Substitutions in a minibinder against 6-carboxy-5,6,7,8-tetrahydropterin synthase

The target is 6-carboxy-5,6,7,8-tetrahydropterin synthase from Actinomycetes.

Target sequence: MSAHSVSVRHNFETAHRLPHLAGKCVNLHGHSWWMEAEVSAPALHAGAVVEFGALKARVREWIDVHLDHGAMLGADDPLVNVLAEHKSKVYRFGAQDPEPAEQLAHGLAHPTVEAVAELLARVVEDALRSLPAAPGARVAEVTVRETHVNSASWRSTEKDSS

Starting binder sequence: HGEAAAIIAEVRRNPNLSVEEMRRAARALRRIVEESGRLSEEGRRILQNAAGALLRQVREFDEADEEERRRTRSIVVLLILLLAIAVDAFQQ

This is the structural model for those sequences.
């Protein structure tokens, strides 16, 4: 369908825990996360889908400010207040009174790999909307890896709507 | 106040910890949790489990080659800092 695409990639280091799951996922632990987002368009504008450097910079800055060297936690996790009060970077999933950046995690109650992929798709879409881009440009896919063997992908369904 | 606060200060001053410094910090934090009479059941469970996971990641770091160590040092240091903060907070 789309004839053209560009990709942005970024690594970040952050902790998370998933206390709603059984097993070892309930422990606070960290990963070197890798993400790749694909932005596509049916045609180009001024020879591009979007200015690649600007998109990459916006996504990197958002991650650096809000996720990198911090913790991703569900809003009800007892560690939220402890870490935030001691100057740790905390990003809450599912907060009822979210900080502005946390509004992008609406409907995502836990920082699972799948939820992080969807969050980052929203981050890239916001960055894309803030830039001159080809008509019809959109985030097509975001893949996130928390280890070299565990990954999740979010894929747009916008092509199927009329 | 205590040993956890000293770990926080040291990590913030010099985050480029050696493996021996990482191991020492992780073991100290585990010991503080195990010996504490001030933790709720939930706090003890969370911190014991975090300390166990941290010690495993320190061991994995120690066993890694130099390239892997360069990629993962900041993760181990981040976890030491976060656990020390949580331990310090629960001790107060």
């Amino acid at each position: 369908m789309s004839a053209h695409s560009v990709s942005v990639r970024h690594n970040f280091e952050t902790a998370h825990r998933l206390p709603h799951l059984a097993g070892k996922c309930v422990n606070l632990h960290g990963h070197s996360w890798w993400m790749e987002a694909e932005v596509s368009a049916p045609a180009l504008h001024a020879g591009a889908v979007v200015e690649f450097g600007a998109l990459k910079a916006r996504v990197r800055e958002w991650i650096d400010v809000h996720l990198d060297h911090g913790a991703m936690l569900g809003a009800d996790d007892p560690l939220v207040n402890v870490l935030a009060e001691h100057k740790s970077k905390v990003y809450r999933f599912g907060a009822q009174d979210p900080e502005p950046a946390e509004q992008l995690a609406h409907g995502l109650a836990h920082p699972t790999v799948e939820a992080v992929a969807e969050l980052l798709a929203r981050v890239v879409e916001d960055a894309l909307r803030s830039l001159p881009a080809a008509p019809g440009a959109r985030v097509a896919e975001v893949t996130v890896r928390e280890t070299h063997v565990n990954s999740a992908s979010w894929r747009s369904t916008e092509k199927d709507s009329s | 106040h205590g040993e956890a606060a000293a770990i926080i200060a040291e990590v913030r001053r010099n985050p480029n910890l050696s493996v021996e410094e990482m191991r020492r910090a992780a073991r100290a934090l585990r010991r503080i949790v195990e010996e504490s009479g001030r933790l709720s059941e939930e706090g003890r469970r969370i911190l014991q489990n975090a300390a166990g996971a941290l010690l495993r990641q320190v061991r994995e770091f120690d066993e890694a080659d130099e390239e892997e160590r360069r990629r993962t040092r900041s993760i181990v240091v981040l976890l030491i800092l976060l656990l020390a903060i949580a331990v310090d907070a629960f001790q107060q």

All structures and binding effects described here are predicted by computation rather than measured in a laboratory.

What does L79F+L82E, in the binder's fourth helix, do to the starting design? Predicted binding is reduced, so the start remains the running best. Binder Leu79 originally rests against target His29 and Gly30, and binder Leu82 against target Leu28 and Leu83. The variant cannot be placed reliably on the target. Burying a charged glutamate between leucines is a plausible cost, though the bulkier phenylalanine may also contribute.

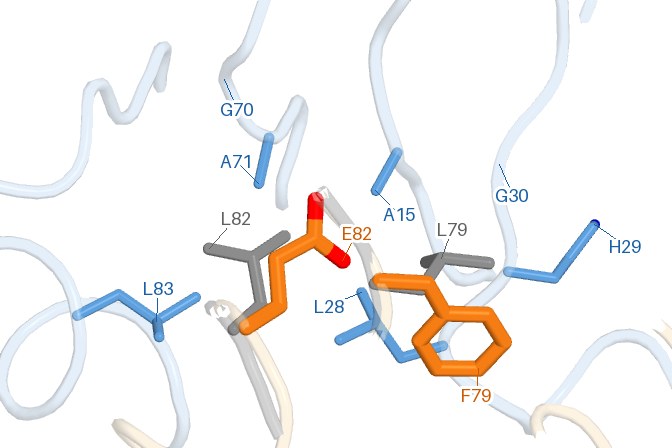
L79F+L82E is overlaid on the earlier pose, with old side chains gray, new ones orange, and target residues including Leu28, His29 and Leu83 blue. Each close-up shows one of several predicted models, with close polar atoms joined by dashes; the discussion ignores those that don't recur across predictions.

How does N49Y+I75Q fare? The modelled interaction gets weaker. Binder Asn49, in the third helix, only grazes target Asn27, whereas binder Ile75, in the fourth, nestles against target Glu13, Gly30, His31 and Ser32. No dependable binding arrangement emerges afterward. A flexible, polar glutamine may cover these strand residues less well than isoleucine, but its effect cannot be separated from the tyrosine's.

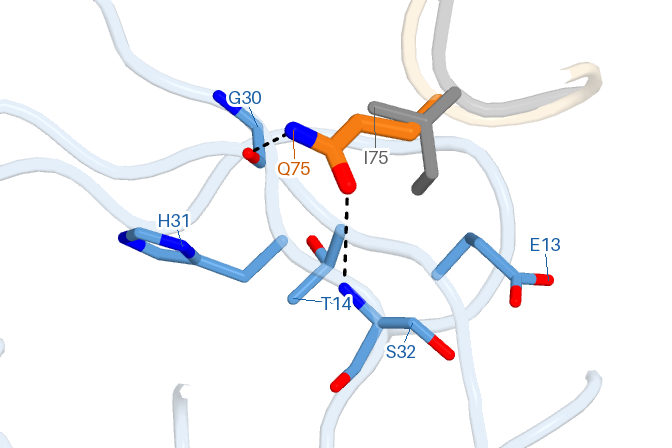
I75Q is shown with target Glu13, Thr14, Gly30, His31 and Ser32.

What follows from R12V in the first helix? Predicted binding is essentially unchanged, and the substitution is not kept. Binder Arg12 merely brushes target His86, and valine makes no lasting contact, suggesting that this position contributes little to the interface.

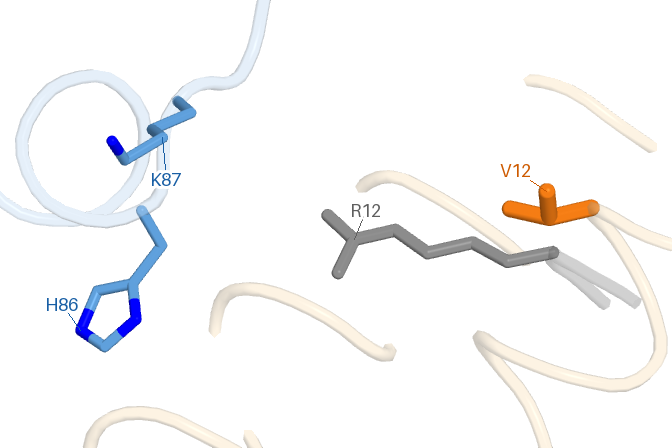
R12V appears with target His86 and Lys87.

What is the effect of L79M+I85L in the fourth helix? The modelled interaction stays about as strong, leaving the start as the running best. Binder Met79 keeps the contact with target His29 and trades Gly30 for Leu28. Binder Ile85 lies against target Leu83 and His86, while its leucine replacement only skims target Ser88. Elsewhere, binder Glu42 gains contact with target Pro78. Both substitutions preserve hydrophobic character, and the gains and losses may cancel.

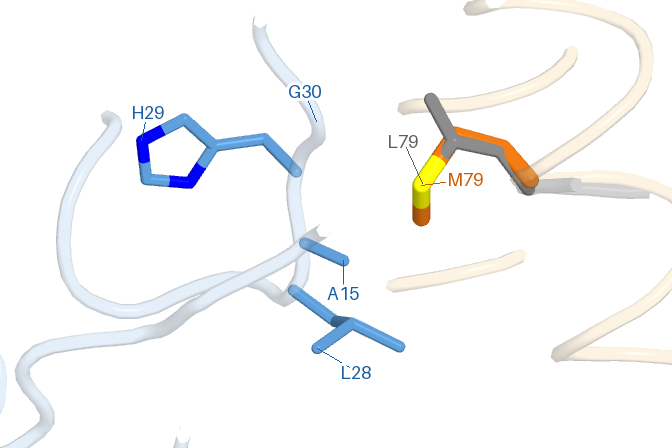
L79M is drawn beside target Ala15, Leu28, His29 and Gly30.

How does the same helix respond to S74L+L82T? The modelled interface deteriorates. Binder Ser74 has only a glancing contact with target Glu13, while binder Leu82 sits against target Leu28 and Leu83. The variant's placement is too uncertain to assign new contacts. Threonine is shorter and more polar than leucine, so this result, like the one with glutamate, suggests that position 82 needs hydrophobic bulk. Neither design changes that position alone, however.

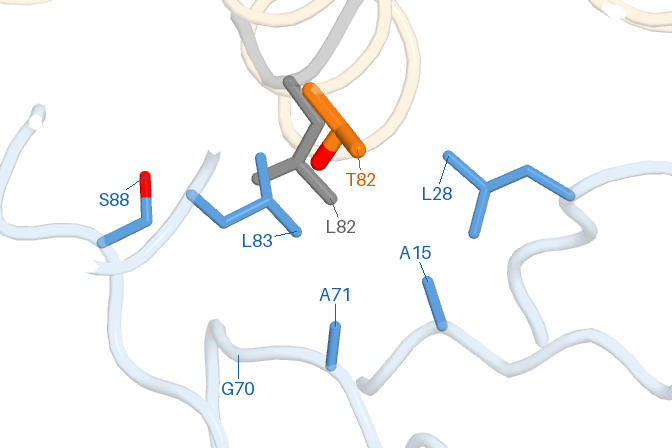
L82T is shown among target residues including Leu28, Ala71 and Leu83.

What happens with N49M+Q57F in the third helix? The result is a predicted loss. In the running best, binder Asn49 lightly touches target Asn27, and binder Gln57 just reaches target His29 and Gly30. With both amides replaced by hydrophobic groups, the binder has no well-defined position on the target. Such faint original contacts do not explain the loss.

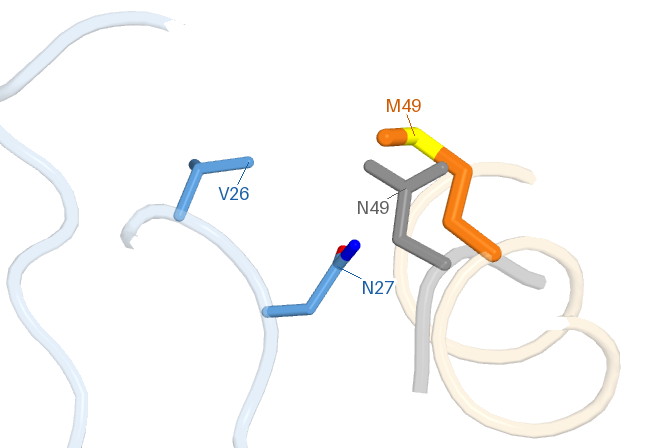
N49M appears next to target Val26 and Asn27.

Does A89T, near the end of the fourth helix, make a difference? Predicted binding is about the same, so alanine stays. Binder Ala89 contacts target His86. Threonine keeps that contact, adds a hydrogen bond to the same histidine and reaches target Val82. The new bond may simply repay the cost of taking water away from the hydroxyl group.

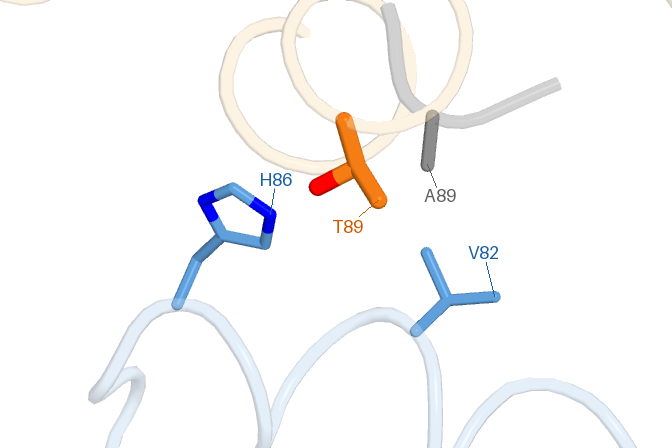
A89T is drawn with target Val82 and His86.

Where does L79Y+I85E leave the design? The modelled interaction gets weaker, and the start is still the running best. Binder Leu79 originally meets target His29 and Gly30, and binder Ile85 meets target Leu83 and His86; the variant yields no trustworthy pose. Designs with an aromatic ring at binder position 79 both lose ground while the methionine design holds level, hinting at limited room. A charge beside target Leu83 could equally be responsible here.

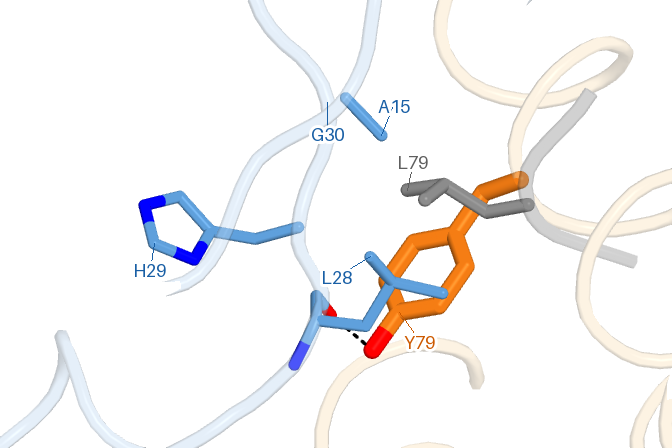
L79Y is shown beside target Ala15, Leu28, His29 and Gly30.

What comes of R56E+R71H, in the third and fourth helices? The modelled interface improves greatly, and this design becomes the running best. Binder Arg56 has no stable partner on the target, but Glu56 forms a salt bridge with target Lys24. Binder Arg71 only grazes target Glu13, whereas His71 settles against target Ser32. Binder Gln57 also gains a hydrogen bond to the backbone of target Gly30. Charge complementarity and a more compact side chain may both help, though this design cannot divide the credit.

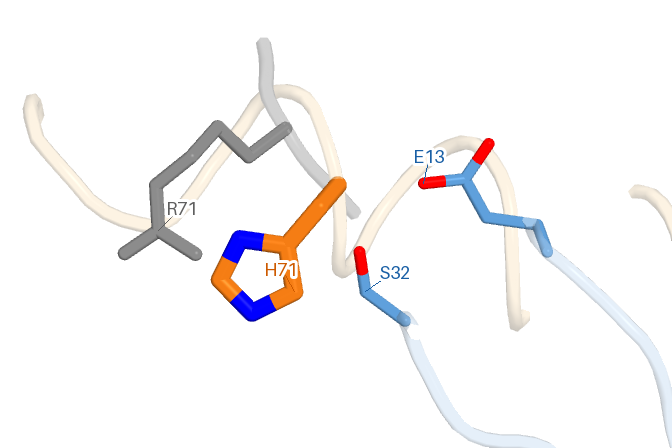
R71H appears with target Glu13 and Ser32.

What does adding F90W at the end of the fourth helix do? It brings a large predicted gain and is carried into the running best. Binder Phe90 contacts target Val82, while tryptophan spans target Pro78, Leu79 and Val82. Binder Ile46 also gains contact with target Arg17, and binder Ala89 with target Val82. The larger indole ring probably covers this hydrophobic face of the target helix more completely.

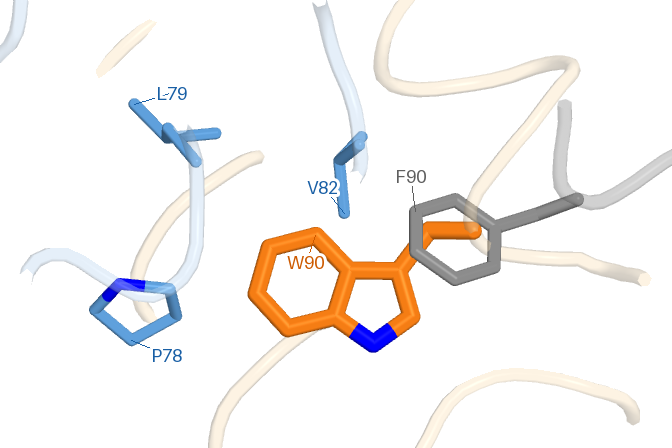
F90W is drawn against target Pro78, Leu79 and Val82.

What if H71R restores the original arginine? Predicted binding is reduced, so histidine stays. In the running best, binder His71 hydrogen-bonds to target Glu13 and leans on target Ser32. Arginine instead bonds to target His148, and binder Ser74 loses its hydrogen bond to target His69. This lone substitution shows that histidine matters in its own right in the model, probably because its short ring fits beside the target strands better than a long, flexible chain.

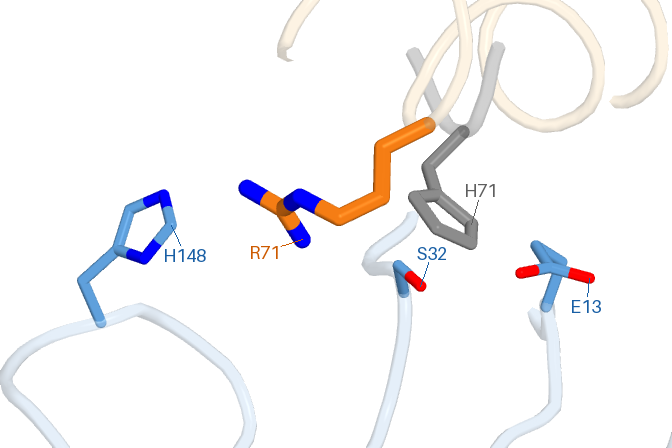
H71R is shown with target Glu13, Ser32 and His148.

How does I46L+H71R compare with the running best? The modelled interface deteriorates, and neither substitution is kept. Binder Ile46, in the third helix, touches target Arg17, Pro78 and Leu79, but leucine misses the proline. Binder Arg71 lacks histidine's bond to target Glu13 and scarcely reaches target Ser32. The hydrogen bonds from binder Gln57 and Ser74 also disappear. Because H71R alone already gives a predicted loss, the effect of I46L remains uncertain.

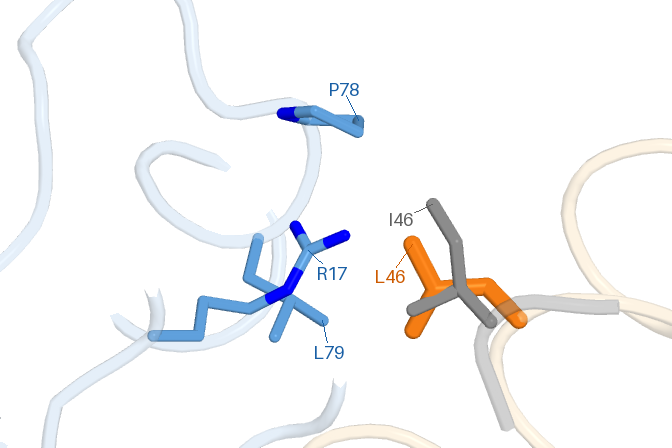
I46L appears beside target Arg17, Pro78 and Leu79.

What results from N49S+D88R? The modelled interaction gets weaker, and the running best stands. Binder Asn49, by now resting against target Asn27, gives way to a serine that hydrogen-bonds to it, and binder Ala53 gains contact there too. In the fourth helix, however, binder Asp88 hydrogen-bonds to target His86, which arginine only brushes. Binder Gln57 also loses its bond to the target backbone. These losses may outweigh the gains, although neither substitution is tested alone.

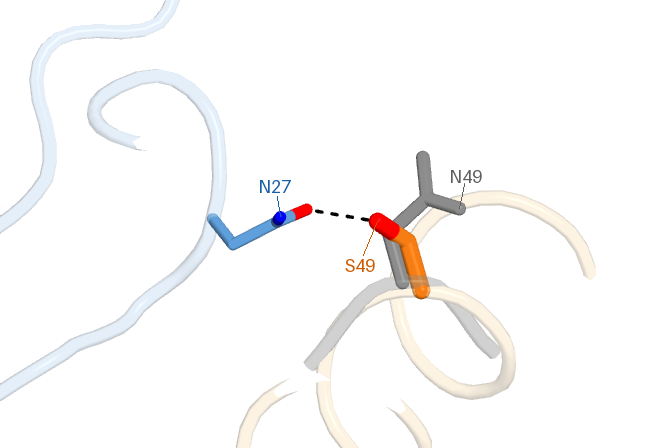
N49S is drawn with target Asn27.

How do the neighboring substitutions I85V+A86W affect the design? They cause a large predicted loss and are dropped. Binder Val85 retains isoleucine's contacts with target Leu83 and His86. Binder Ala86 makes only light contact with the target helix, whereas Trp86 presses on its Leu79 and Val82. Meanwhile, binder Ile46 loses target Arg17, Pro78 and Leu79. The new ring may crowd a surface already covered by binder Trp90 and Ile46, though a contribution from valine cannot be excluded.

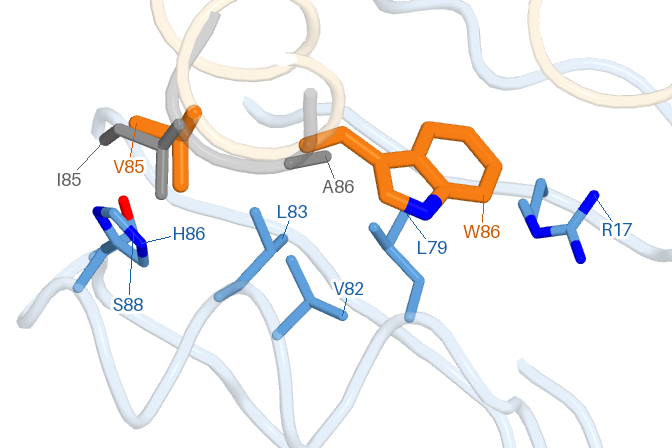
I85V+A86W is shown with target residues including Leu79, Val82, Leu83 and His86.

What does N49G+L78I, in the third and fourth helices, do? Predicted binding is improved, making this the running best. Without a side chain, binder Gly49 keeps only a trace of asparagine's contact with target Asn27. Binder Leu78 lies against target Thr14 and His69, while Ile78 meets target Glu13 and His69. Binder Ser74 loses its hydrogen bond to that histidine. Isoleucine's branching may suit this surface, but the contacts do not clearly explain the gain or assign it to either substitution.

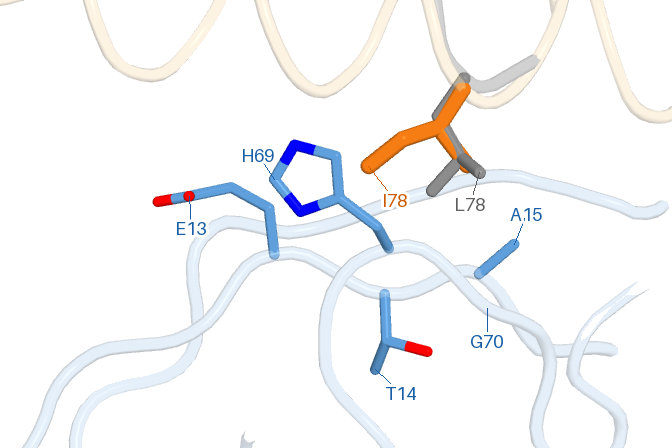
L78I appears among target residues including Glu13, Thr14 and His69.

The best design overall carries N49G+R56E+R71H+L78I+F90W. Its interface is confidently modelled, and its predicted binding is greatly improved over the start.

Final binder sequence: HGEAAAIIAEVRRNPNLSVEEMRRAARALRRIVEESGRLSEEGRRILQGAAGALLEQVREFDEADEEERRHTRSIVVILILLLAIAVDAWQQ

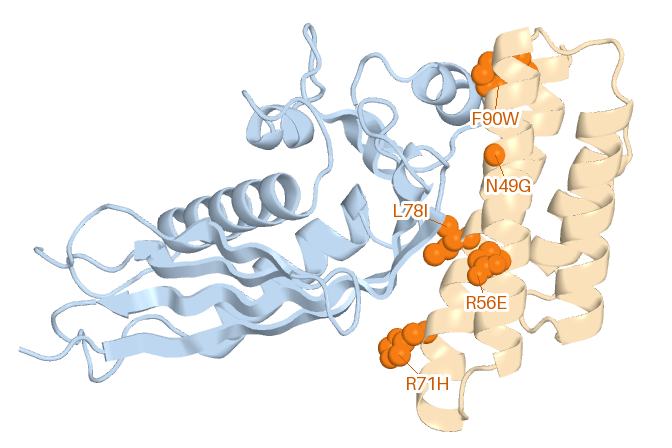
The whole final complex shows the target in pale blue and the binder in pale orange, with side chains that differ from the start as orange spheres.

Against this target, the predictions favor an aliphatic face along the binder's fourth helix. Binder Ile75 and Ile78 cover the region around target Glu13, Ser32 and His69, while binder Leu79, Leu82 and Ile85 run from target Leu28 and His29 to Leu83 and His86. Alanine suffices at binder position 89. A broad aromatic ring is favored at position 90, where tryptophan joins binder Ile46 on the target helix around Pro78 and Leu79.

Among polar residues, the predictions favor histidine over arginine at binder position 71, facing target Glu13 and Ser32, and the best design keeps binder Gln57 bonded to the backbone of target Gly30. Binder Glu56, Gly49 and Ile78 each arrive with a predicted gain, but only as part of a pair.

The predictions argue against polar or charged residues at binder positions 75, 82 and 85, aromatic rings at 57 and 79, large side chains at 49, arginine at 88 and especially tryptophan at 86. Each of these cautions rests on paired substitutions, so the individual causes remain inferences.